Designing a minibinder against a Streptomyces anti-sigma factor antagonist

This site on an anti-sigma factor antagonist from an unclassified Streptomyces poses a problem of mixed chemistry. Its largely helical surface sets leucines and other nonpolar side chains among small polar groups and several arginines. A binder has to cover the greasy parts without leaving the polar ones buried and unpartnered. All structures and binding effects here are computed, not measured.

Target sequence: MSSNVAQENVTDGPDGLVAVTTVTGDLDAGTAPAVYRRALQAISRSPLLVLDLAGTTFCDSSGFNALLRLRRRAEESGGHVALAGPPAQVTRLLTLTGGNVIFPVYSDVAEARAGLLSRAGT

Starting binder, 70 residues: SDGLSYAEVKFLYHYMKKSIKDLKVAVADNKAKGKKKEYKQAKATLKMLKKVLKGFIKLNAKLAAKVIAE

A model of the two together, with the target as the first chain:
């Protein structure tokens, strides 16, 4: 069981603000509520949110539902959620659920940020 | 506005149902071939995905009920 919870970073750029929420450790029933709450705080500052999943060790049903809820909240604010760097187990979950169709997935935060800014600019 | 669209719920529901069907085949195949590690992994994956689908249906209950009734 992971003791890590989400950490929030805000990335400023020339085109505006993209919020970044970093997940380290498991994304499961024990951690998903804290990740969700911190990501909502990030969305309040910018509805363009990157979830940095590079440090995620595991994602289960509770984690996936938290991602879906975050997407709905960001879109309610006129924004989007992108996923950055999901490791193999998380990528497998996204592939099996179809989550990789509804979430834009990028190799890292920099690419996710650029992708979100392009979507918002069009 | 605070949820997925009907089209998204319909897509994800059927996508997961197909994945579950494929996993059930993989579980049976790995068991028949004596691939214990692969069998255990496929079985755990199937259990996880069934839980994810159940949670997804609860989160999107009205739209999911419509999709299931079709």
């Amino acid at each position: 069981m992971s003791s890590n919870v989400a950490q929030e970073n805000v990335t400023d750029g020339p085109d505006g603000l993209v919020a970044v929420t970093t997940v380290t450790g498991d994304l499961d029933a024990g951690t998903a509520p804290a990740v969700y709450r911190r990501a909502l705080q990030a969305i309040s500052r910018s509805p363009l949110l990157v979830l940095d999943l590079a440090g995620t060790t595991f994602c289960d049903s509770s984690g996936f539902n938290a991602l879906l809820r975050l997407r709905r909240r960001a879109e309610e604010s006129g924004g989007h959620v992108a996923l950055a760097g999901p490791p193999a187990q998380v990528t497998r979950l996204l592939t099996l659920t179809g989550g990789n169709v509804i979430f834009p997935v990028y190799s890292d935060v920099a690419e996710a940020r650029a992708g979100l800014l392009s979507r918002a600019g069009t | 506005s605070d949820g997925l669209s009907y089209a998204e719920v319909k897509f994800l529901y059927h996508y997961m149902k197909k994945s579950i069907k494929d996993l059930k085949v993989a579980v049976a195949d790995n068991k028949a071939k004596g691939k214990k590690k692969e069998y255990k992994q496929a079985k755990a994956t199937l259990k996880m995905l069934k839980k994810v689908l159940k949670g997804f249906i609860k989160l999107n209950a009205k739209l999911a009920a419509k999709v299931i009734a079709e």

In the starting model, the binder's first helix lies along target residues Leu96 to Ile102 and reaches target Arg71. Its second helix meets target Ser61, Phe64, Leu68, Arg69, Leu93 and Leu96. Each candidate makes one swap in the parent sequence, meaning the best binder so far, and is judged against it.

Candidate 1. Met16Leu changes a first-helix residue that rests against target Thr97. In a word, the prediction is worse. Leucine keeps that contact, but binder Ser19 no longer packs against target Leu96. Leucine's particular shape may disturb the local fit, and the swap is dropped.

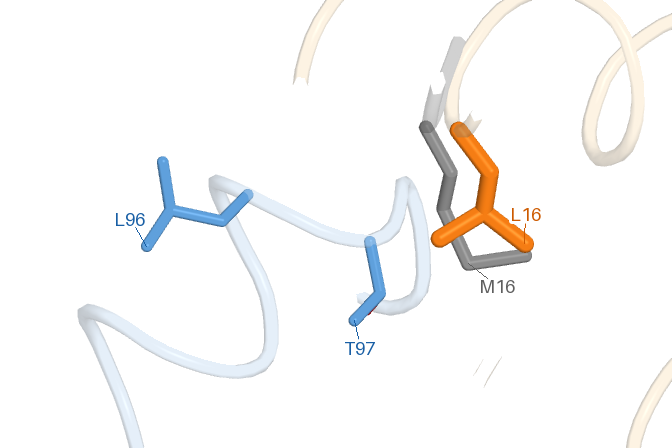
Met16Leu beside target Leu96 and Thr97, with the old side chain gray, the new one orange and target residues blue. Each close-up shows one of several predicted models, with close polar atoms joined by dashes; the discussion ignores those that don't recur across predictions.

Candidate 2. Ser19Leu replaces a first-helix serine that touches target Leu96 and hydrogen-bonds to its backbone. With this swap, predicted binding would probably be about the same. Leucine retains the packing without the bond, and binder Thr45 also settles against that target residue. Added nonpolar contact may offset the loss.

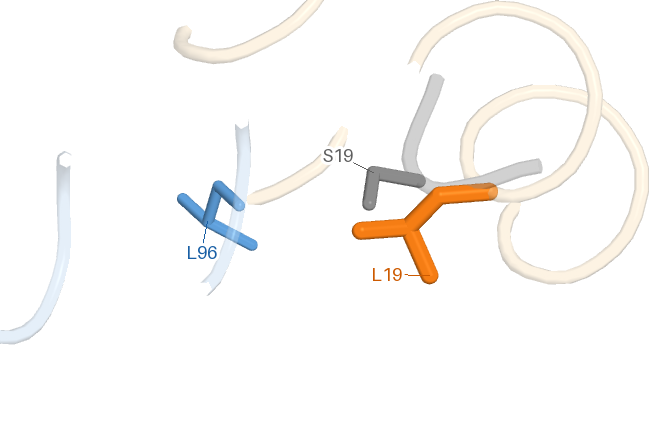
Ser19Leu beside target Leu96.

Candidate 3. Phe11Leu shrinks a first-helix side chain lying against target Val101. When it is applied, modelled binding should persist largely unchanged. Leucine only grazes target Ile102, and binder Tyr15 loses its hydrogen bond to the backbone of target Thr95. Neither the ring nor that bond seems essential.

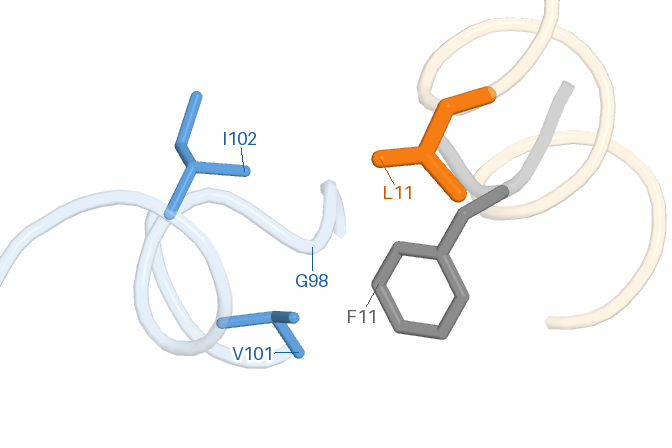
Phe11Leu with target Gly98, Val101 and Ile102.

Candidate 4. Glu8Arg reverses the charge of a first-helix residue salt-bridged to target Arg71. Engineered into the parent sequence, it is predicted to preserve binding. Two positive charges now sit close together, so the tolerance suggests that water screens this pair and the original bridge contributes little.

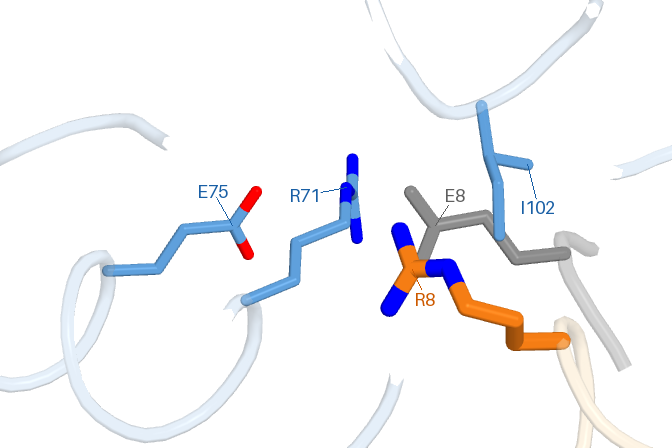
Glu8Arg with target Arg71, Glu75 and Ile102.

Candidate 5. Ser1Arg alters the binder's N-terminal loop, where serine brushes target Arg72 and Glu76. Once it is made, the binder is expected to grip about as tightly as the parent sequence. The arginine finds no lasting partner, probably because the chain end is mobile, and contacts elsewhere shuffle without net benefit.

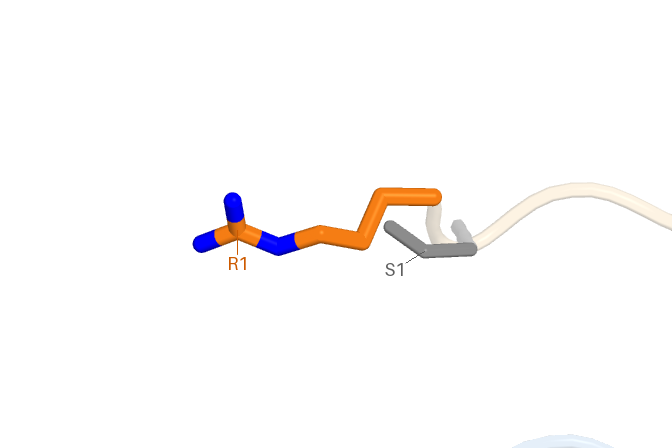
Ser1Arg, with the old binder overlaid on the new pose and no target residue near enough to draw.

Candidate 6. Met16Ile puts a beta-branched side chain where methionine meets target Thr97. The one-word summary of the prediction is neutral. Isoleucine keeps the contact, while binder Asp2 gains bonds to target Tyr36 and Arg73 and some packing elsewhere disappears. These changes do not clearly explain why isoleucine fares better than leucine.

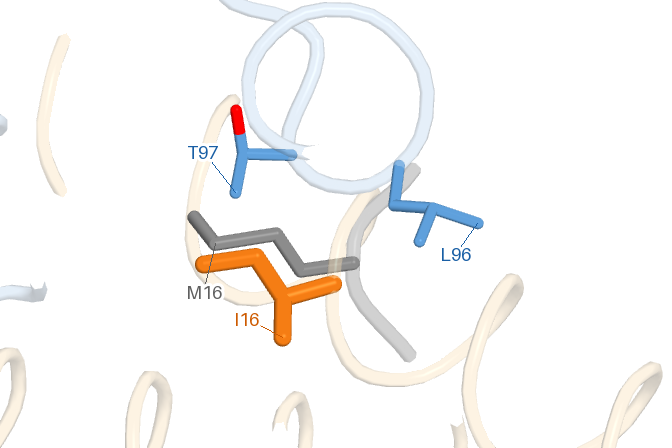
Met16Ile beside target Leu96 and Thr97.

Candidate 7. Asn60Glu adds a charge in the loop after the second helix, where asparagine has no consistent target partner. If it were made, computed binding would probably be untouched. Glutamate merely skims target Asn65 and forms no salt bridge, which may be why the charge earns nothing.

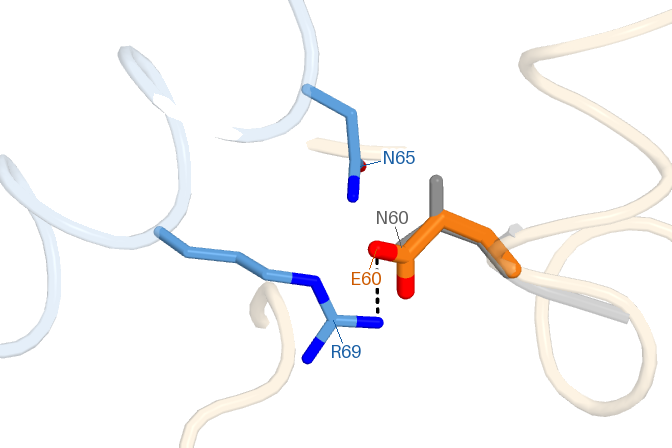
Asn60Glu near target Asn65 and Arg69, with the old binder overlaid on the new pose.

Candidate 8. Leu49Lys changes a second-helix leucine that sits against target Leu96. When it is applied, predicted binding weakens sharply. No reliable bound arrangement emerges, so new contacts cannot be assigned. A likely cause is the cost of pushing a charged amine into a leucine-to-leucine contact. The parent sequence stands.

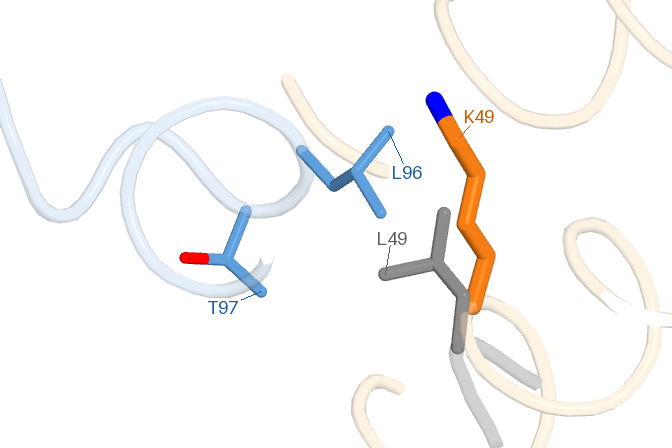
Leu49Lys with target Leu96 and Thr97.

Candidate 9. Gly55Ala adds a methyl group to the second helix, at a point just within reach of target Asn65. Built into the parent sequence, it preserves modelled binding. Alanine makes no persistent target contact, and its usual advantage over glycine in helices brings no evident gain.

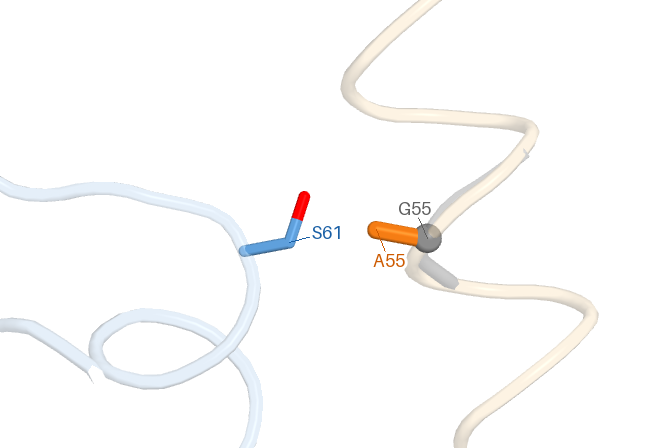
Gly55Ala near target Ser61, with the old binder overlaid on the new pose.

Candidate 10. Glu8Tyr puts an aromatic ring in place of the acid paired with target Arg71. Once it is made, the predicted grip is about as tight as that of the parent sequence. Tyrosine lies against the arginine and hydrogen-bonds to it, apparently exchanging one modest interaction for another.

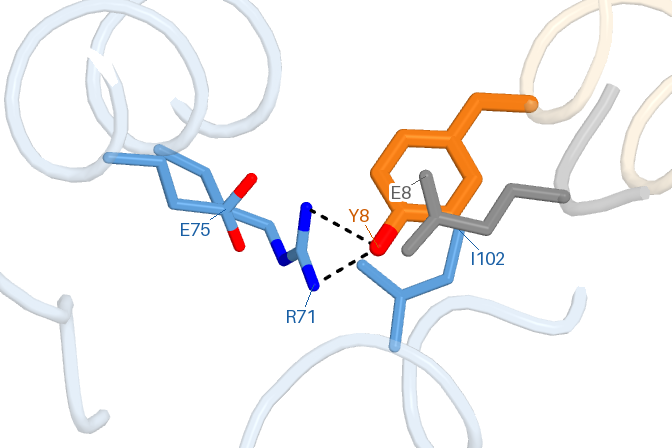
Glu8Tyr with target Arg71, Glu75 and Ile102.

Candidate 11. Leu49Tyr enlarges the second-helix side chain that meets target Leu96. Summed up briefly, the prediction is far worse. Tyrosine still reaches that leucine, but binder Met48 loses target Leu93. The bulky, polar-tipped ring probably fits the space poorly even though a contact survives. Leucine stays.

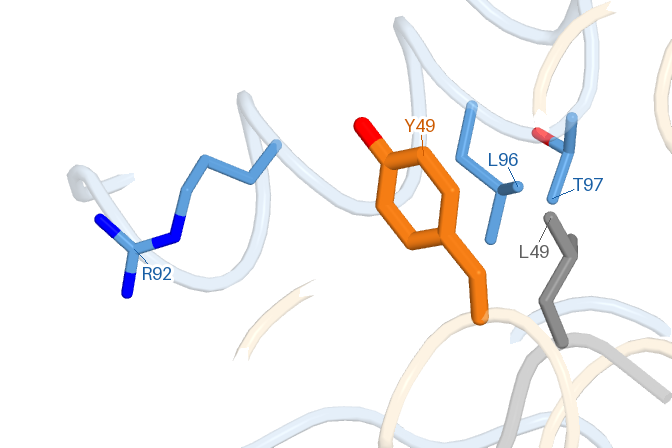
Leu49Tyr with target Arg92, Leu96 and Thr97.

Candidate 12. Thr45Asp changes a second-helix residue in only glancing contact with target Arg92 and Leu96. With this swap, binding is predicted to improve. Aspartate packs against both and forms a salt bridge with the arginine. Binder Leu23, Gln41 and Asn60 also gain contacts with target Leu96, Arg92 and Asn65, respectively, while binder Tyr15 loses its bond to the target backbone. A charge pair beside the nonpolar patch plausibly seats the helix better. This candidate becomes the parent sequence.

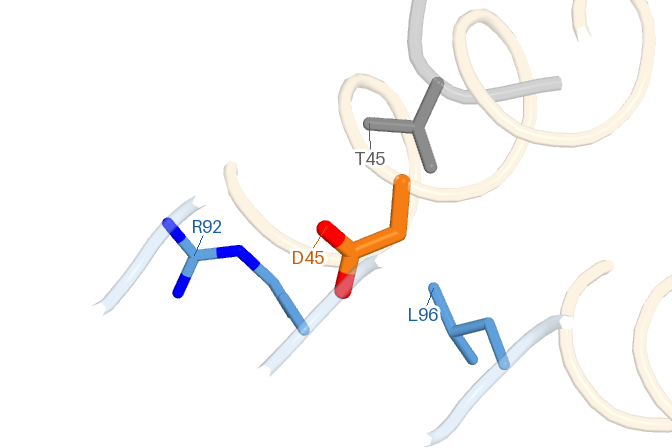
Thr45Asp beside target Arg92 and Leu96.

Candidate 13. Tyr15Ser removes a first-helix ring that covers target Leu96, Thr97 and Gly98. When it is applied, computed binding should hold roughly steady. Serine hydrogen-bonds to the backbone of target Thr97 and Gly98, and binder Phe11 now meets that glycine. These contacts may compensate for the ring.

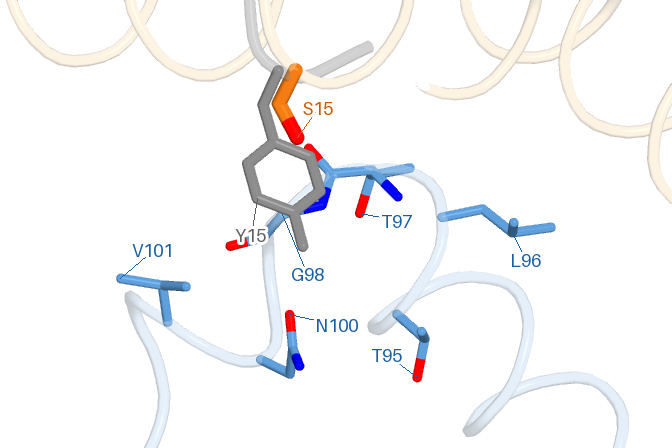
Tyr15Ser with target Thr95, Leu96, Thr97, Gly98, Asn100 and Val101.

Candidate 14. Val52Thr trades a methyl group for a hydroxyl where the second helix meets target Ser61. Engineered into the parent sequence, it tightens predicted binding. Threonine keeps that contact and adds target Leu93, although binder Gln41 loses target Arg92. A partly polar group of similar size may suit this border between serine and leucine, but no new hydrogen bond appears to confirm the idea. The swap joins Thr45Asp in the parent sequence.

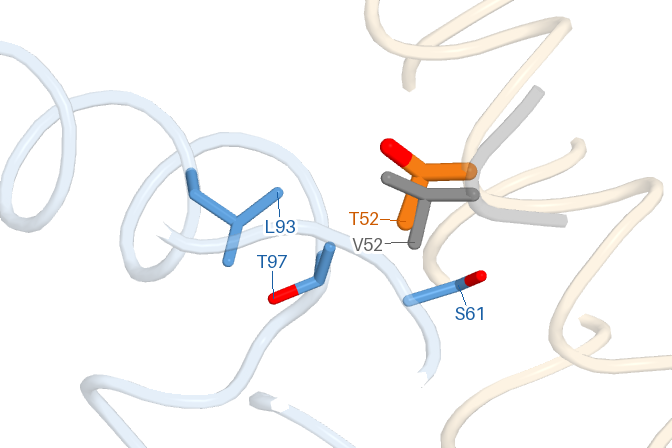
Val52Thr with target Ser61, Leu93 and Thr97.

Candidate 15. Leu49Val shortens the side chain facing target Leu96. Once it is made, the binder is expected to grip more loosely than the parent sequence. Valine still touches that leucine, and binder Tyr15 and Thr52 gain contacts with target Thr95 and Thr97, respectively. Together with the lysine and tyrosine results, this suggests that leucine's reach and shape matter along with its greasiness. The swap is dropped.

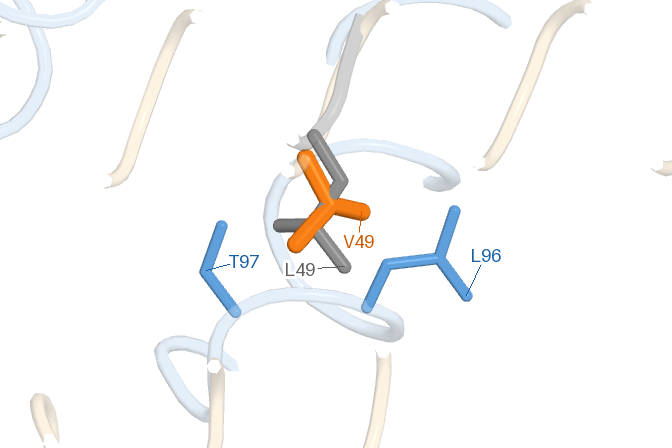
Leu49Val beside target Leu96 and Thr97.

Candidate 16. Leu12Ala trims a first-helix residue nestled among target Phe64, Leu68, Gly98 and Ile102. In a word, the modelled effect is neutral. Alanine retains only the phenylalanine contact. Binder Asp2, Tyr15 and Phe56 pick up target Arg69, Val101 and Phe64, respectively, so the interface may adjust enough to cover the loss.

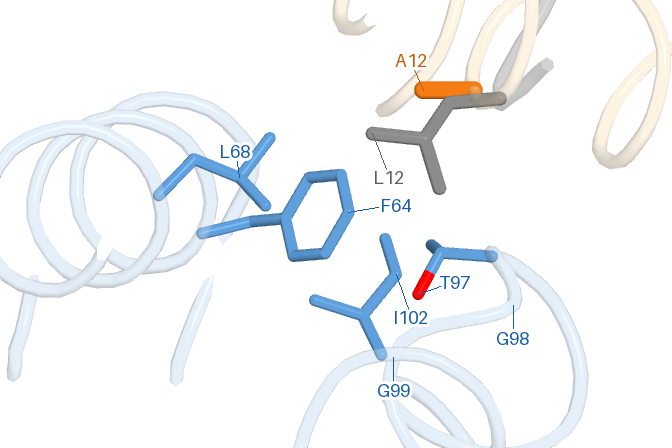
Leu12Ala among target residues including Phe64, Leu68, Gly98 and Ile102.

Candidate 17. Glu8Ala removes the acid that pairs with target Arg71. If it were made, predicted binding would probably be unaffected. Alanine has no stable target contact, while binder Leu4 gains a backbone hydrogen bond with target Arg72. With arginine, tyrosine and alanine all tolerated, this salt bridge looks dispensable.

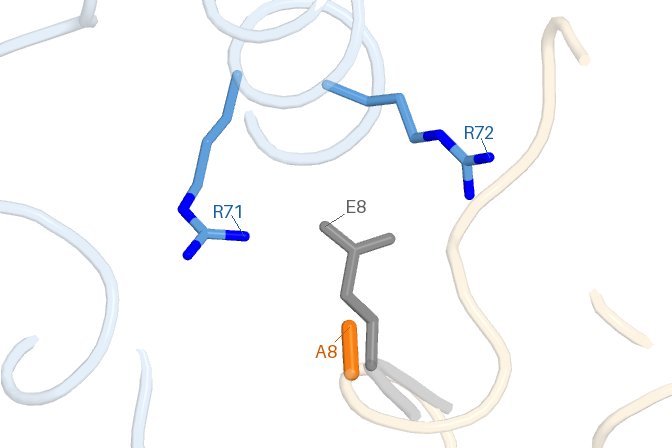
Glu8Ala near target Arg71 and Arg72.

Candidate 18. Met16Ala cuts back the side chain resting on target Thr97. When it is applied, modelled binding should stay much the same. Alanine hardly reaches target Leu96 and Thr97, and contacts elsewhere are both gained and lost. Bulk seems unnecessary here, so the earlier leucine penalty is unlikely to come simply from losing methionine.

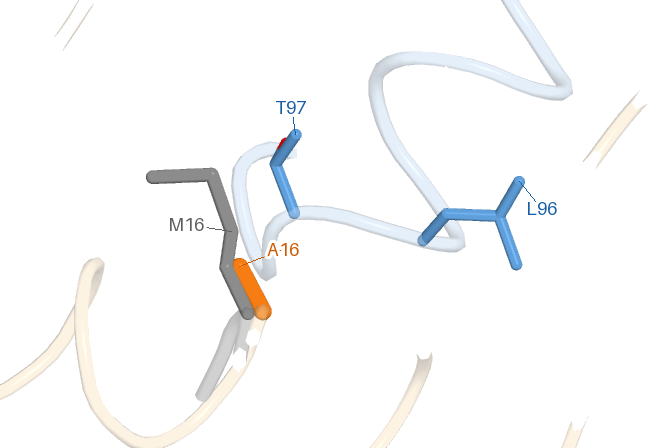
Met16Ala beside target Leu96 and Thr97.

Candidate 19. Phe56Met replaces a second-helix ring that, in the parent sequence, only brushes target Ser61, Asn65 and Leu68. Built into that sequence, it loosens predicted binding. Methionine faintly contacts the latter two, while binder Thr52 loses target Leu93 and binder Asn60 loses its bond to target Asn65, despite gains elsewhere. The rigid ring may help position its neighbours, and it is retained.

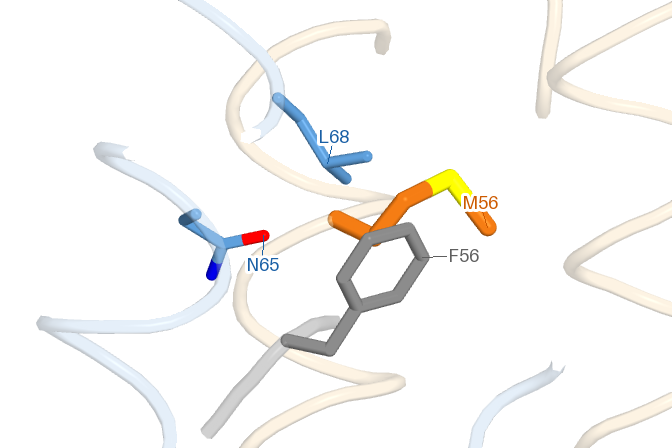
Phe56Met near target Asn65 and Leu68.

The best design overall is candidate 14, which carries Thr45Asp and Val52Thr and none of the neutral swaps. Its predicted binding is far better than that of the starting binder, and its interface is modelled with confidence.

Final sequence: SDGLSYAEVKFLYHYMKKSIKDLKVAVADNKAKGKKKEYKQAKADLKMLKKTLKGFIKLNAKLAAKVIAE

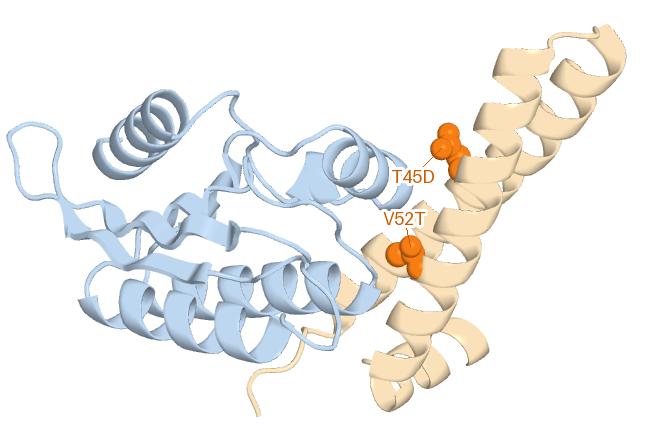
The final complex, with the target pale blue, the binder pale orange and the side chains that differ from the start shown as orange spheres.

The predictions favor a second helix closely matched to target Arg92, Leu93 and Leu96. On the binder, that means an aspartate at 45 to pair with the arginine, a leucine at 49 against target Leu96, and a small, partly polar threonine at 52 between target Ser61 and Leu93. Phenylalanine is preferred to methionine at binder position 56, despite its sparse direct contact.

The first helix covers target Leu96 to Ile102 and is more forgiving. Binder positions 8, 11, 12, 15, 16 and 19 each accept a substitution singly, though none of those tried improves predicted binding and combinations are untested. The predictions argue against leucine at binder position 16 and valine at 49, and most strongly against placing a charged lysine or a bulky tyrosine at 49.